# Substitutions in a minibinder against Bombyx mori profilin

An arginine projects from a strand of Bombyx mori profilin, in a site that mixes charged side chains with leucine, isoleucine and proline. This small actin-binding protein is the target of a 65-residue minibinder that meets it with two helices.

Target sequence: MSWQDYVDKQLMASRCVTKAAIAGHDGNVWAKSEGFEISKDEVAKIVAGFENESLLTSGGVTIAGTRYIYLSGTDHIIRAKLGKVGVHCMKTQQAVVISLYEEPIQPQQAASVVEKLGEYLITCGY

Starting binder: RKLNVSKEEAEEFLEEHGDEFEAIVEDQRYFLFGEDGEGMTEDAYEEMYERTFEKFYVQFKEMLQ

Backbone model:
């Protein structure tokens, strides 16, 4: 299964996220959903935010040019929101799974799909 | 670290931006406690609400400038 297959078949086909990407910790995007204009710099800042929460509490989470309010996170989860759009990101050993979801999708629906994929990638060494 | 905001300042801010804040609080409530609110004590809700407000106030205020 290719990286694009993970985005298309595990994330987008679930209908629990509206945009998705999988990237390396250096910020390079390995695969993304159609029209999702997330940049390398945006990914790199998200990755840094897992280890330095103050970057997120002061600057929020910027994805595809939109700044979202950082809400909560752990060493491997980042959650943010602006208006009707929520963000759920999961960091693995080598990757970060980044997703947007929109109402009426509930935050736990997006979290379940993203984290199921992220946990699988971890078992594969990623 | 607690945000150092008077009660009056907080009330004024929420009067103007409360719709945005309430949407975020509902997302956090749902994520932490689920649709049915299992495990949501009054203390747990107040803690979630307070932490969410601190993050919203700092970040949203900066976005408006």
């Amino acid at each position: 299964m290719s990286w694009q297959d993970y985005v298309d078949k595990q994330l987008m086909a679930s209908r629990c996220v509206t945009k998705a990407a999988i990237a390396g910790h250096d910020g390079n995007v390995w695969a993304k959903s159609e029209g999702f204009e997330i940049s390398k710099d945006e990914v790199a800042k998200i990755v840094a935010g897992f280890e330095n929460e103050s970057l997120l509490t002061s600057g929020g989470v910027t994805i595809a040019g939109t700044r979202y309010i950082y809400l909560s996170g752990t060493d491997h989860i980042i959650r943010a929101k602006l208006g009707k759009v929520g963000v759920h990101c999961m960091k693995t050993q080598q990757a970060v799974v980044i997703s947007l979801y929109e109402e009426p999708i509930q935050p736990q629906q997006a979290a379940s799909v993203v984290e199921k994929l992220g946990e699988y990638l971890i078992t594969c060494g990623y | 670290r607690k945000l150092n905001v008077s009660k009056e300042e907080a009330e004024e801010f929420l009067e103007e931006h409360g719709d945005e804040f309430e949407a975020i609080v509902e997302d956090q409530r749902y994520f932490l406690f689920g649709e049915d609110g299992e495990g949501m004590t009054e203390d747990a809700y107040e803690e979630m609400y307070e932490r969410t407000f601190e993050k919203f106030y700092v970040q949203f205020k900066e976005m408006l400038q």

All structures and outcomes here are computed predictions, plausible but not verified by measurement. Each trial alters the binder and is compared with the baseline, meaning the best design up to that point.

## Trial 1: Phe31→Tyr

The Phe31→Tyr variant is predicted to bind profilin better than the baseline. On helix 1, either ring lies against target Arg79, His88, Pro107 and Ala111, while the backbone hydrogen-bonds to target Gln108. Elsewhere, binder Glu20 gains a hydrogen bond to the backbone of target Gly83, and binder Ile24 and Tyr30 lose touch with target Ile69 and Gln106, respectively. The new hydroxyl has no evident partner, so the cause is unclear. Tyr31 is carried forward.

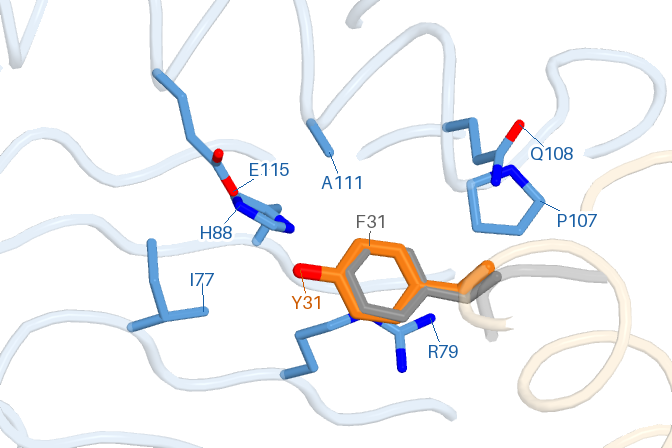
Phe31→Tyr, with the old side chain in gray, the new one in orange, and target residues including Arg79, His88, Pro107 and Ala111 in blue. Only one of the repeated predictions is pictured each time, with dashes for its possible hydrogen bonds; some don't hold up in repeat predictions, and the text doesn't count them.

## Trial 2: Gln28→Arg

The model indicates that Gln28→Arg greatly weakens the interface. The helix 1 glutamine rests on target Leu71 and hydrogen-bonds to target Arg79. With arginine, the binder cannot be placed reliably. Losing that hydrogen bond is a plausible cause, perhaps compounded by bringing two positive charges together. Gln28 stays.

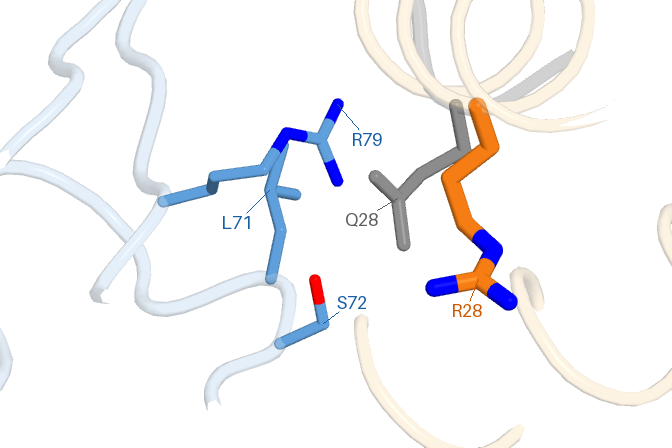
Gln28→Arg beside target Leu71, Ser72 and Arg79.

## Trial 3: Phe56→Leu

With Phe56→Leu, the binder is expected to hold the target less firmly. Both side chains reach target Ile69 from helix 2, but binder Glu20, Asp27 and Lys55 lose hydrogen bonds to the target. New contacts, including a salt bridge from binder Lys55 to target Glu53, apparently do not compensate. The larger ring may help position the helices, and it is retained.

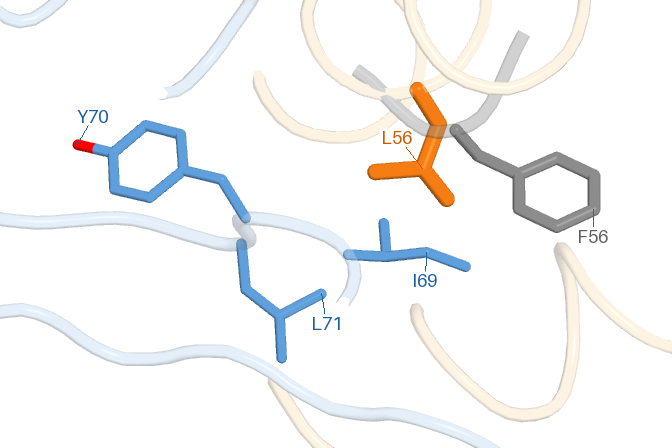
Phe56→Leu with target Ile69, Tyr70 and Leu71.

## Trial 4: Val58→Glu

The Val58→Glu variant is modelled as a far worse binder than the baseline. Either residue only grazes target Thr57 from helix 2. Binder Lys55 gains a salt bridge to target Glu53 but leaves target Leu71, and binder Phe60 leaves target Ile69. The added charge may disturb nearby packing, though these shifts hardly explain so large a loss. Val58 stays.

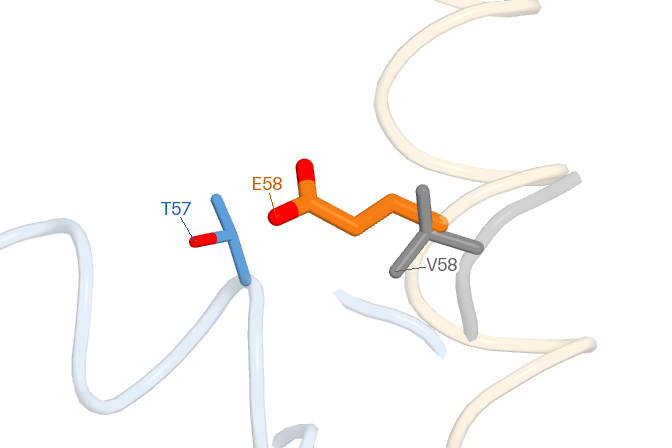
Val58→Glu near target Thr57.

## Trial 5: Gln28→Leu

In the model, Gln28→Leu severely weakens the interface, and no dependable binding arrangement emerges. Leucine could in principle cover target Leu71, but it cannot replace glutamine's hydrogen bond to target Arg79. Since both a cation and a hydrophobe fare badly, the position probably needs a polar group that accepts a hydrogen bond. The substitution is dropped.

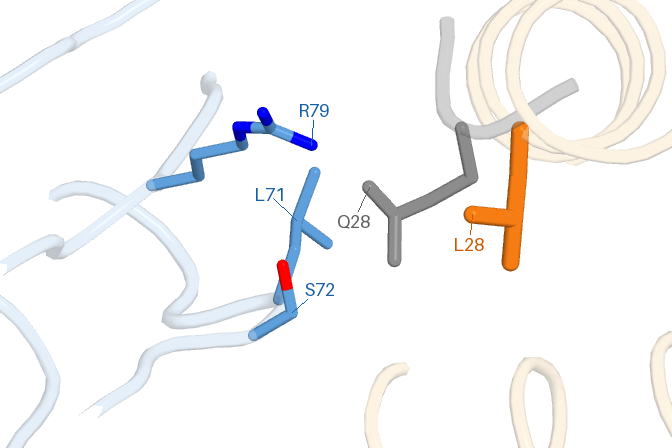
Gln28→Leu beside target Leu71, Ser72 and Arg79.

## Trial 6: Ile24→Asp

With Ile24→Asp, the predicted hold on the target is much looser. The helix 1 isoleucine sits against target Leu71 and Lys81, whereas the aspartate variant has no well-defined placement. Despite the nearby lysine, a short, charged side chain is probably costly to bury on this largely nonpolar surface. The baseline is unchanged.

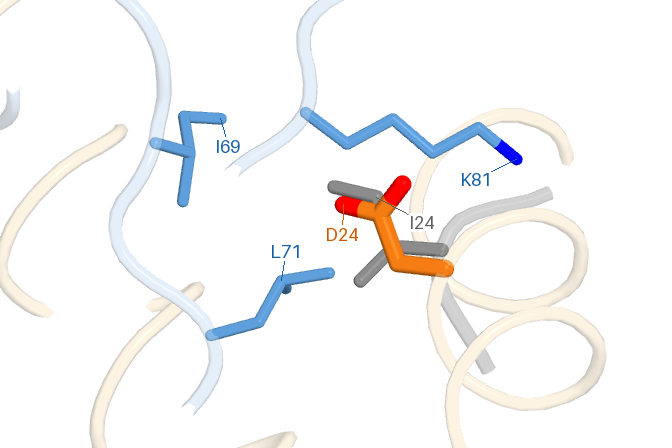
Ile24→Asp with target Ile69, Leu71 and Lys81.

## Trial 7: Ala23→Leu

The Ala23→Leu variant is computed to be a better binder than the baseline. Alanine on helix 1 scarcely reaches target Lys81, while leucine extends to Gly83 in a target loop. Glycine leaves its backbone accessible, and covering it with a longer nonpolar side chain likely accounts for the gain. Leu23 joins the baseline.

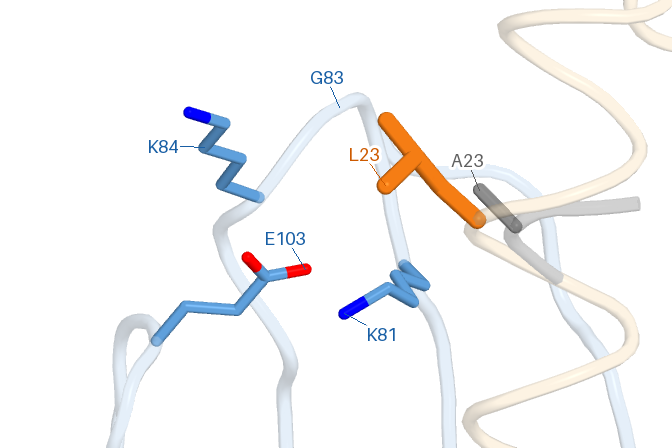
Ala23→Leu near target Lys81, Gly83, Lys84 and Glu103.

## Trial 8: Glu20→Phe

According to the model, Glu20→Phe sharply weakens the interface. The helix 1 glutamate hydrogen-bonds to the backbone of target Gly83, whereas phenylalanine finds no lasting contact. Binder Met63 also loses its packing against target Leu82. The ring seems to remove a polar interaction while offering nothing in return, and Glu20 is retained.

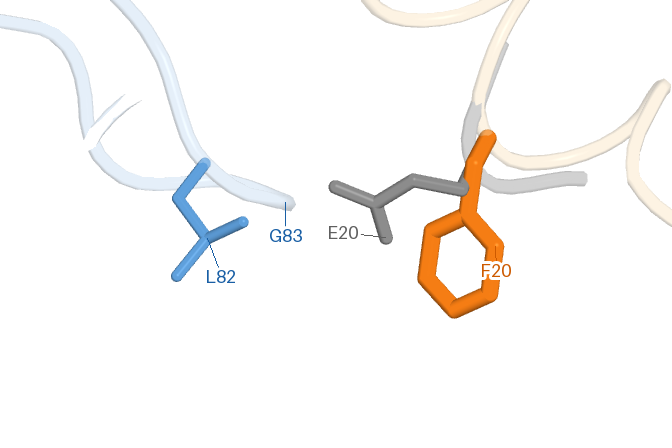
Glu20→Phe beside target Leu82 and Gly83.

## Trial 9: Tyr31→Gln and Gly34→His

With Tyr31→Gln and Gly34→His together, the binder is predicted to hold profilin far less firmly. In the baseline, Tyr31 lies among target Arg79, His88, Pro107 and Ala111, and Gly34, in a binder loop, just brushes target Gln108. The variant cannot be positioned with confidence. Lost ring packing or reduced loop flexibility could be responsible, but neither substitution is tested alone. Both are dropped.

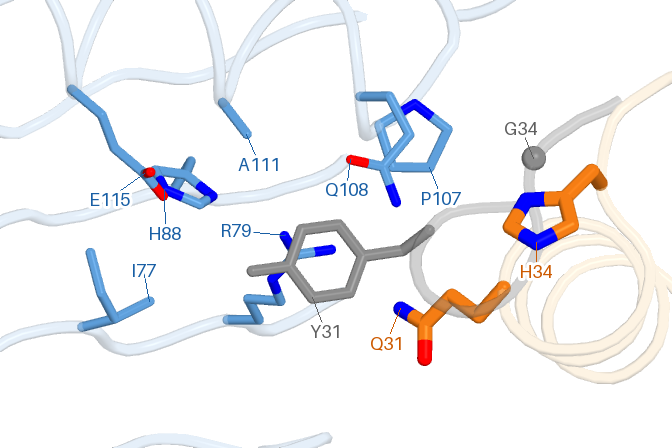
Tyr31→Gln and Gly34→His with target Arg79, His88, Pro107, Gln108 and Ala111.

## Trial 10: Ile24→Leu

The Ile24→Leu variant is expected to bind better than the baseline. Isoleucine at this stage contacts target Ile69, Leu71 and Lys81, and leucine keeps the same partners. One helical turn away, binder Gln28 gains a hydrogen bond to target Ser72. Moving the side-chain branch outward may let helix 1 settle more favorably while preserving the nonpolar character that aspartate lacks. Leu24 is carried forward.

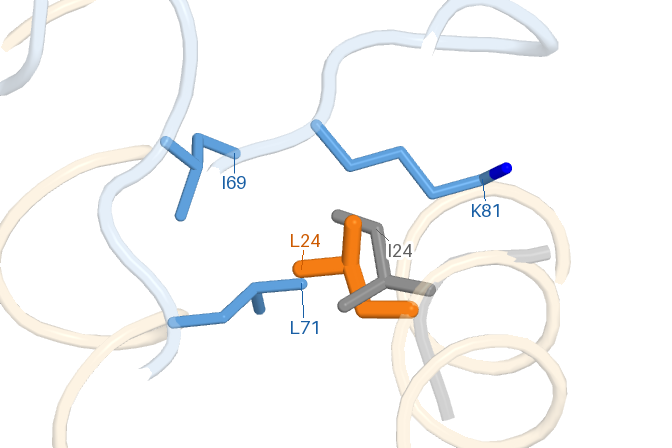
Ile24→Leu with target Ile69, Leu71 and Lys81.

## Trial 11: Tyr30→Leu

The model suggests that Tyr30→Leu leaves the interface about as strong as before. Both helix 1 residues lie on target Pro107 and hydrogen-bond through their backbone to target Gln108, so the ring appears dispensable. Binder Glu62 trades its salt bridge with target Arg67 for contact with target Ser58, and binder Phe60 leaves target Ile69. The baseline does not change.

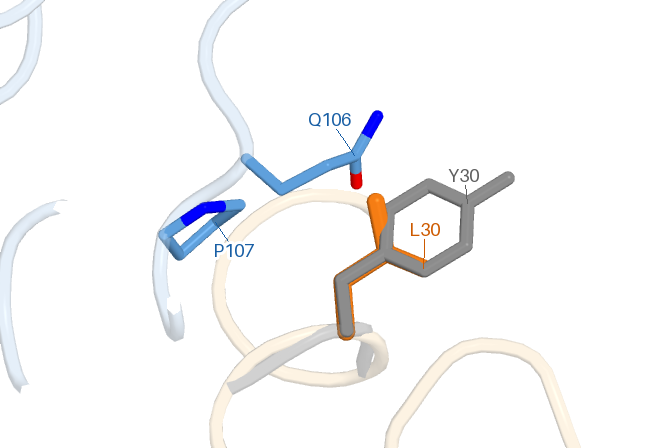
Tyr30→Leu beside target Gln106 and Pro107.

## Trial 12: Tyr30→Leu and Lys55→Leu

With Tyr30→Leu and Lys55→Leu, the modelled binder holds the target more firmly. Leu30 preserves the tyrosine's contacts. On helix 2, Lys55 touches target Tyr70 and Leu71 and hydrogen-bonds to the latter's backbone, whereas Leu55 sits against target Thr57 and Leu71. Binder Arg51 also gains a salt bridge to target Glu53. Because Tyr30→Leu alone is neutral, the gain probably comes from Leu55, through nonpolar packing or the neighboring ion pair. Both substitutions are kept.

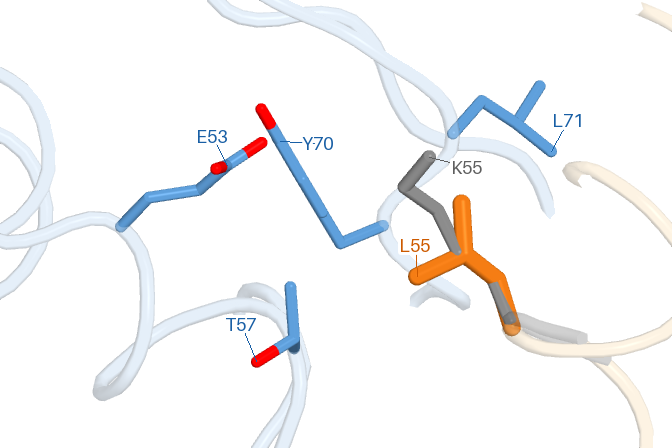
Lys55→Leu with target Glu53, Thr57, Tyr70 and Leu71.

## Trial 13: Tyr31→Phe

The Tyr31→Phe variant is predicted to be about as good a binder as the baseline. Ring packing and the backbone hydrogen bond to target Gln108 persist, though binder Glu62 loses its salt bridge to target Arg67. The hydroxyl's advantage in trial 1 thus seems to depend on the surrounding sequence. Tyr31 stays.

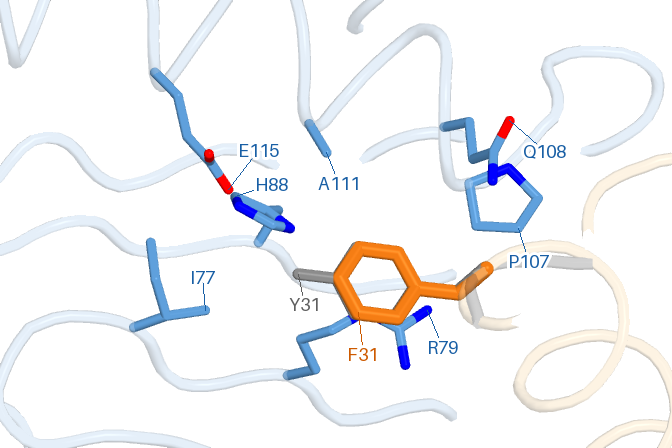
Tyr31→Phe among target Arg79, His88, Pro107 and Ala111.

## Trial 14: Glu62→Ala

In the model, Glu62→Ala leaves interface strength essentially intact. The helix 2 glutamate forms a salt bridge with target Arg67, while alanine has no persistent partner. The ion pair probably contributes little, as is common when water competes for both charges. Glu62 remains.

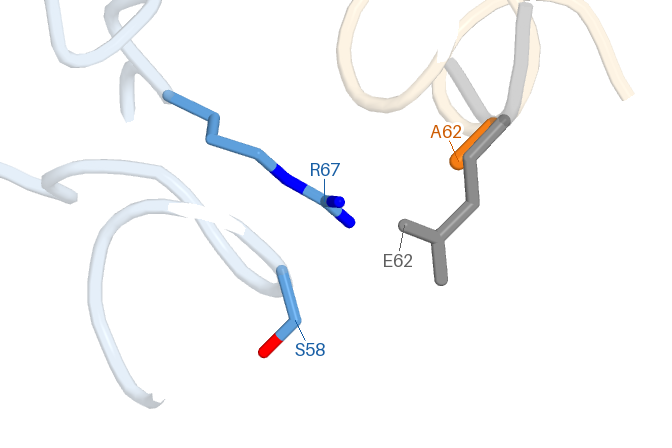
Glu62→Ala near target Ser58 and Arg67.

## Trial 15: Leu23→Tyr

With Leu23→Tyr, the binder is expected to hold the target about as firmly. Tyrosine keeps leucine's contact with target Gly83 and also reaches target Lys84 and Glu103. Covering the glycine may be what counts, with little more to gain from flexible, charged neighbors. Leu23 is retained.

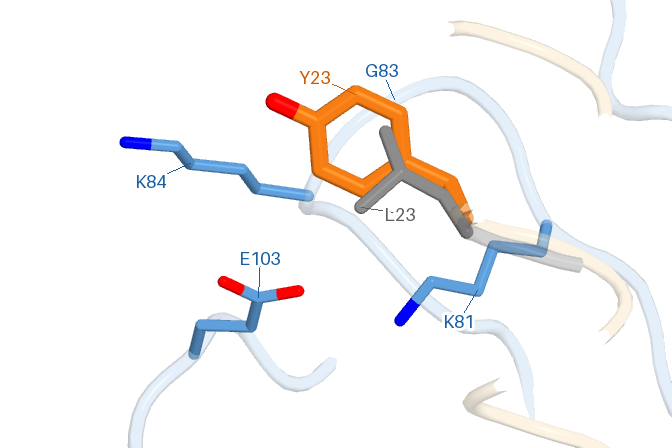
Leu23→Tyr near target Lys81, Gly83, Lys84 and Glu103.

## Trial 16: Phe33→Tyr

The Phe33→Tyr variant is computed to bind about as well as the baseline. Either ring on helix 1 only skims target Gln108, so the added hydroxyl presumably has little opportunity to affect the interface. Phe33 stays.

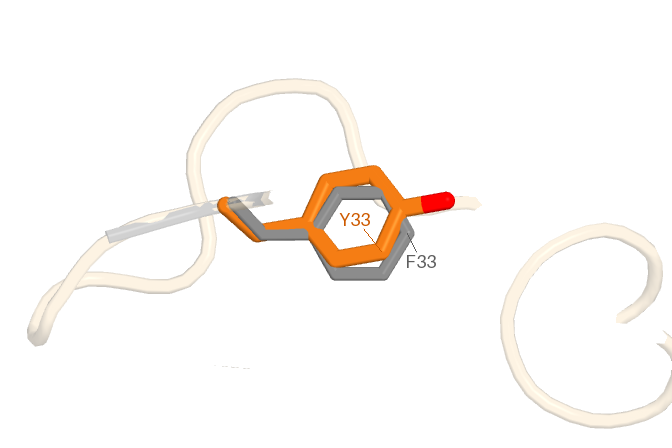
Phe33→Tyr, with no target residue near enough to be shown.

## Trial 17: Phe56→Leu

The model again finds that Phe56→Leu weakens the interface, now in the updated baseline. Leucine still meets target Ile69, but binder Phe60 no longer does, and binder Glu62 moves from target Arg67 to target Ser58. The same shifts are harmless in trial 11, so they do not explain the result. The repeated loss suggests that the ring's bulk or shape matters. Phe56 is retained.

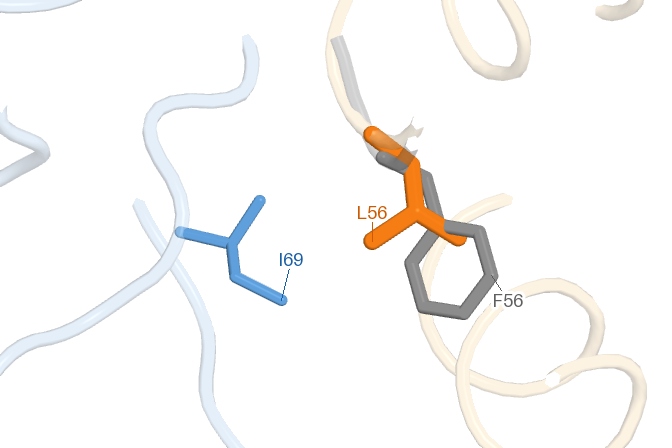
Phe56→Leu beside target Ile69.

## Trial 18: Phe60→Leu

With Phe60→Leu, the predicted hold on profilin is about the same. Phenylalanine reaches target Ile69 from helix 2, and leucine makes no stable target contact. Binder Leu24, Phe56 and Gln59 also cover that isoleucine, which may make this ring redundant. The baseline keeps Phe60.

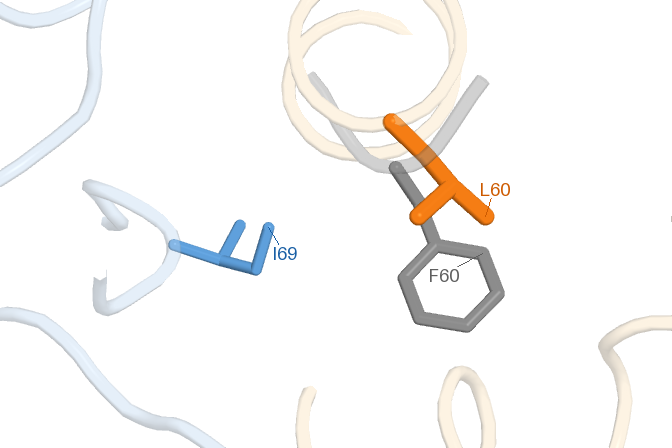
Phe60→Leu near target Ile69.

## Trial 19: Gln59→Phe

The Gln59→Phe variant is modelled as a worse binder than the baseline. The helix 2 glutamine contacts target Thr57, Ile69 and Tyr70 and hydrogen-bonds to that tyrosine's backbone. Phenylalanine touches only target Arg67 and Ile69, while binder Phe60 and Glu62 lose their target contacts. An amide probably suits this strand because it can pair with backbone groups that a phenyl ring cannot satisfy. Gln59 stays.

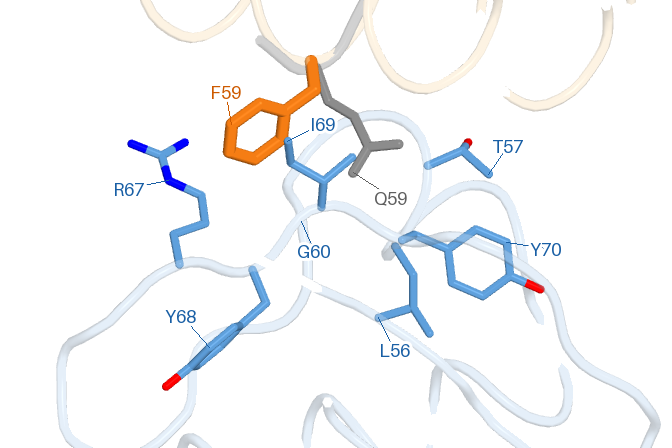
Gln59→Phe with target Thr57, Arg67, Ile69 and Tyr70.

## The resulting design

The best design overall comes from trial 12 and carries Ala23→Leu, Ile24→Leu, Tyr30→Leu, Phe31→Tyr and Lys55→Leu. It is predicted to bind far better than the starting sequence, with a confidently modelled interface.

Final binder: RKLNVSKEEAEEFLEEHGDEFELLVEDQRLYLFGEDGEGMTEDAYEEMYERTFELFYVQFKEMLQ

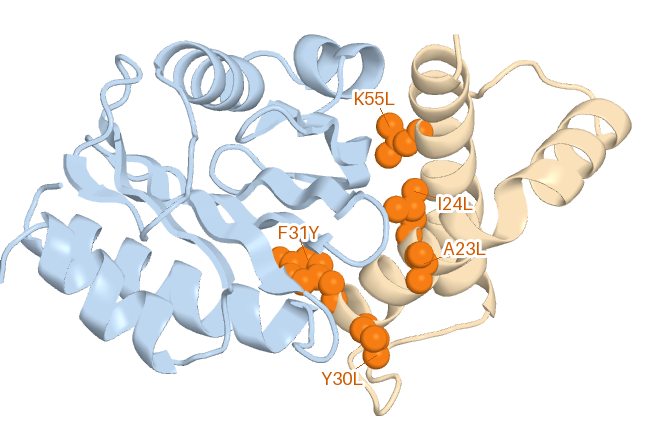
The whole final complex, with profilin in pale blue, the binder in pale orange, and side chains that differ from the start as orange spheres.

## What this target wants from a binder

On binder helix 1, the predictions favor leucine at 24 against target Ile69, Leu71 and Lys81, and glutamine at 28 to hydrogen-bond with target Ser72 and Arg79. Position 23 does best with a side chain long enough to reach target Gly83, and position 20 prefers glutamate to phenylalanine. Around target Pro107, either tyrosine or phenylalanine serves at binder position 31, and leucine or tyrosine at 30. Binder Asp27 forms salt bridges with target Arg79 and Lys81, although no trial tests its importance.

On binder helix 2, the predictions favor leucine at 55 over target Thr57 and Leu71, phenylalanine at 56 against target Ile69, and glutamine at 59 for the backbone of target Tyr70. Binder positions 33, 60 and 62 tolerate the substitutions tried.

The predictions argue against acidic side chains at binder positions 24 and 58, leucine at 56, arginine at 28, and nonpolar replacements for the hydrogen-bonding residues at 20, 28 and 59. Overall, they favor well-fitted nonpolar cover for target Ile69 and Leu71, with the hydrogen bonds around that patch preserved.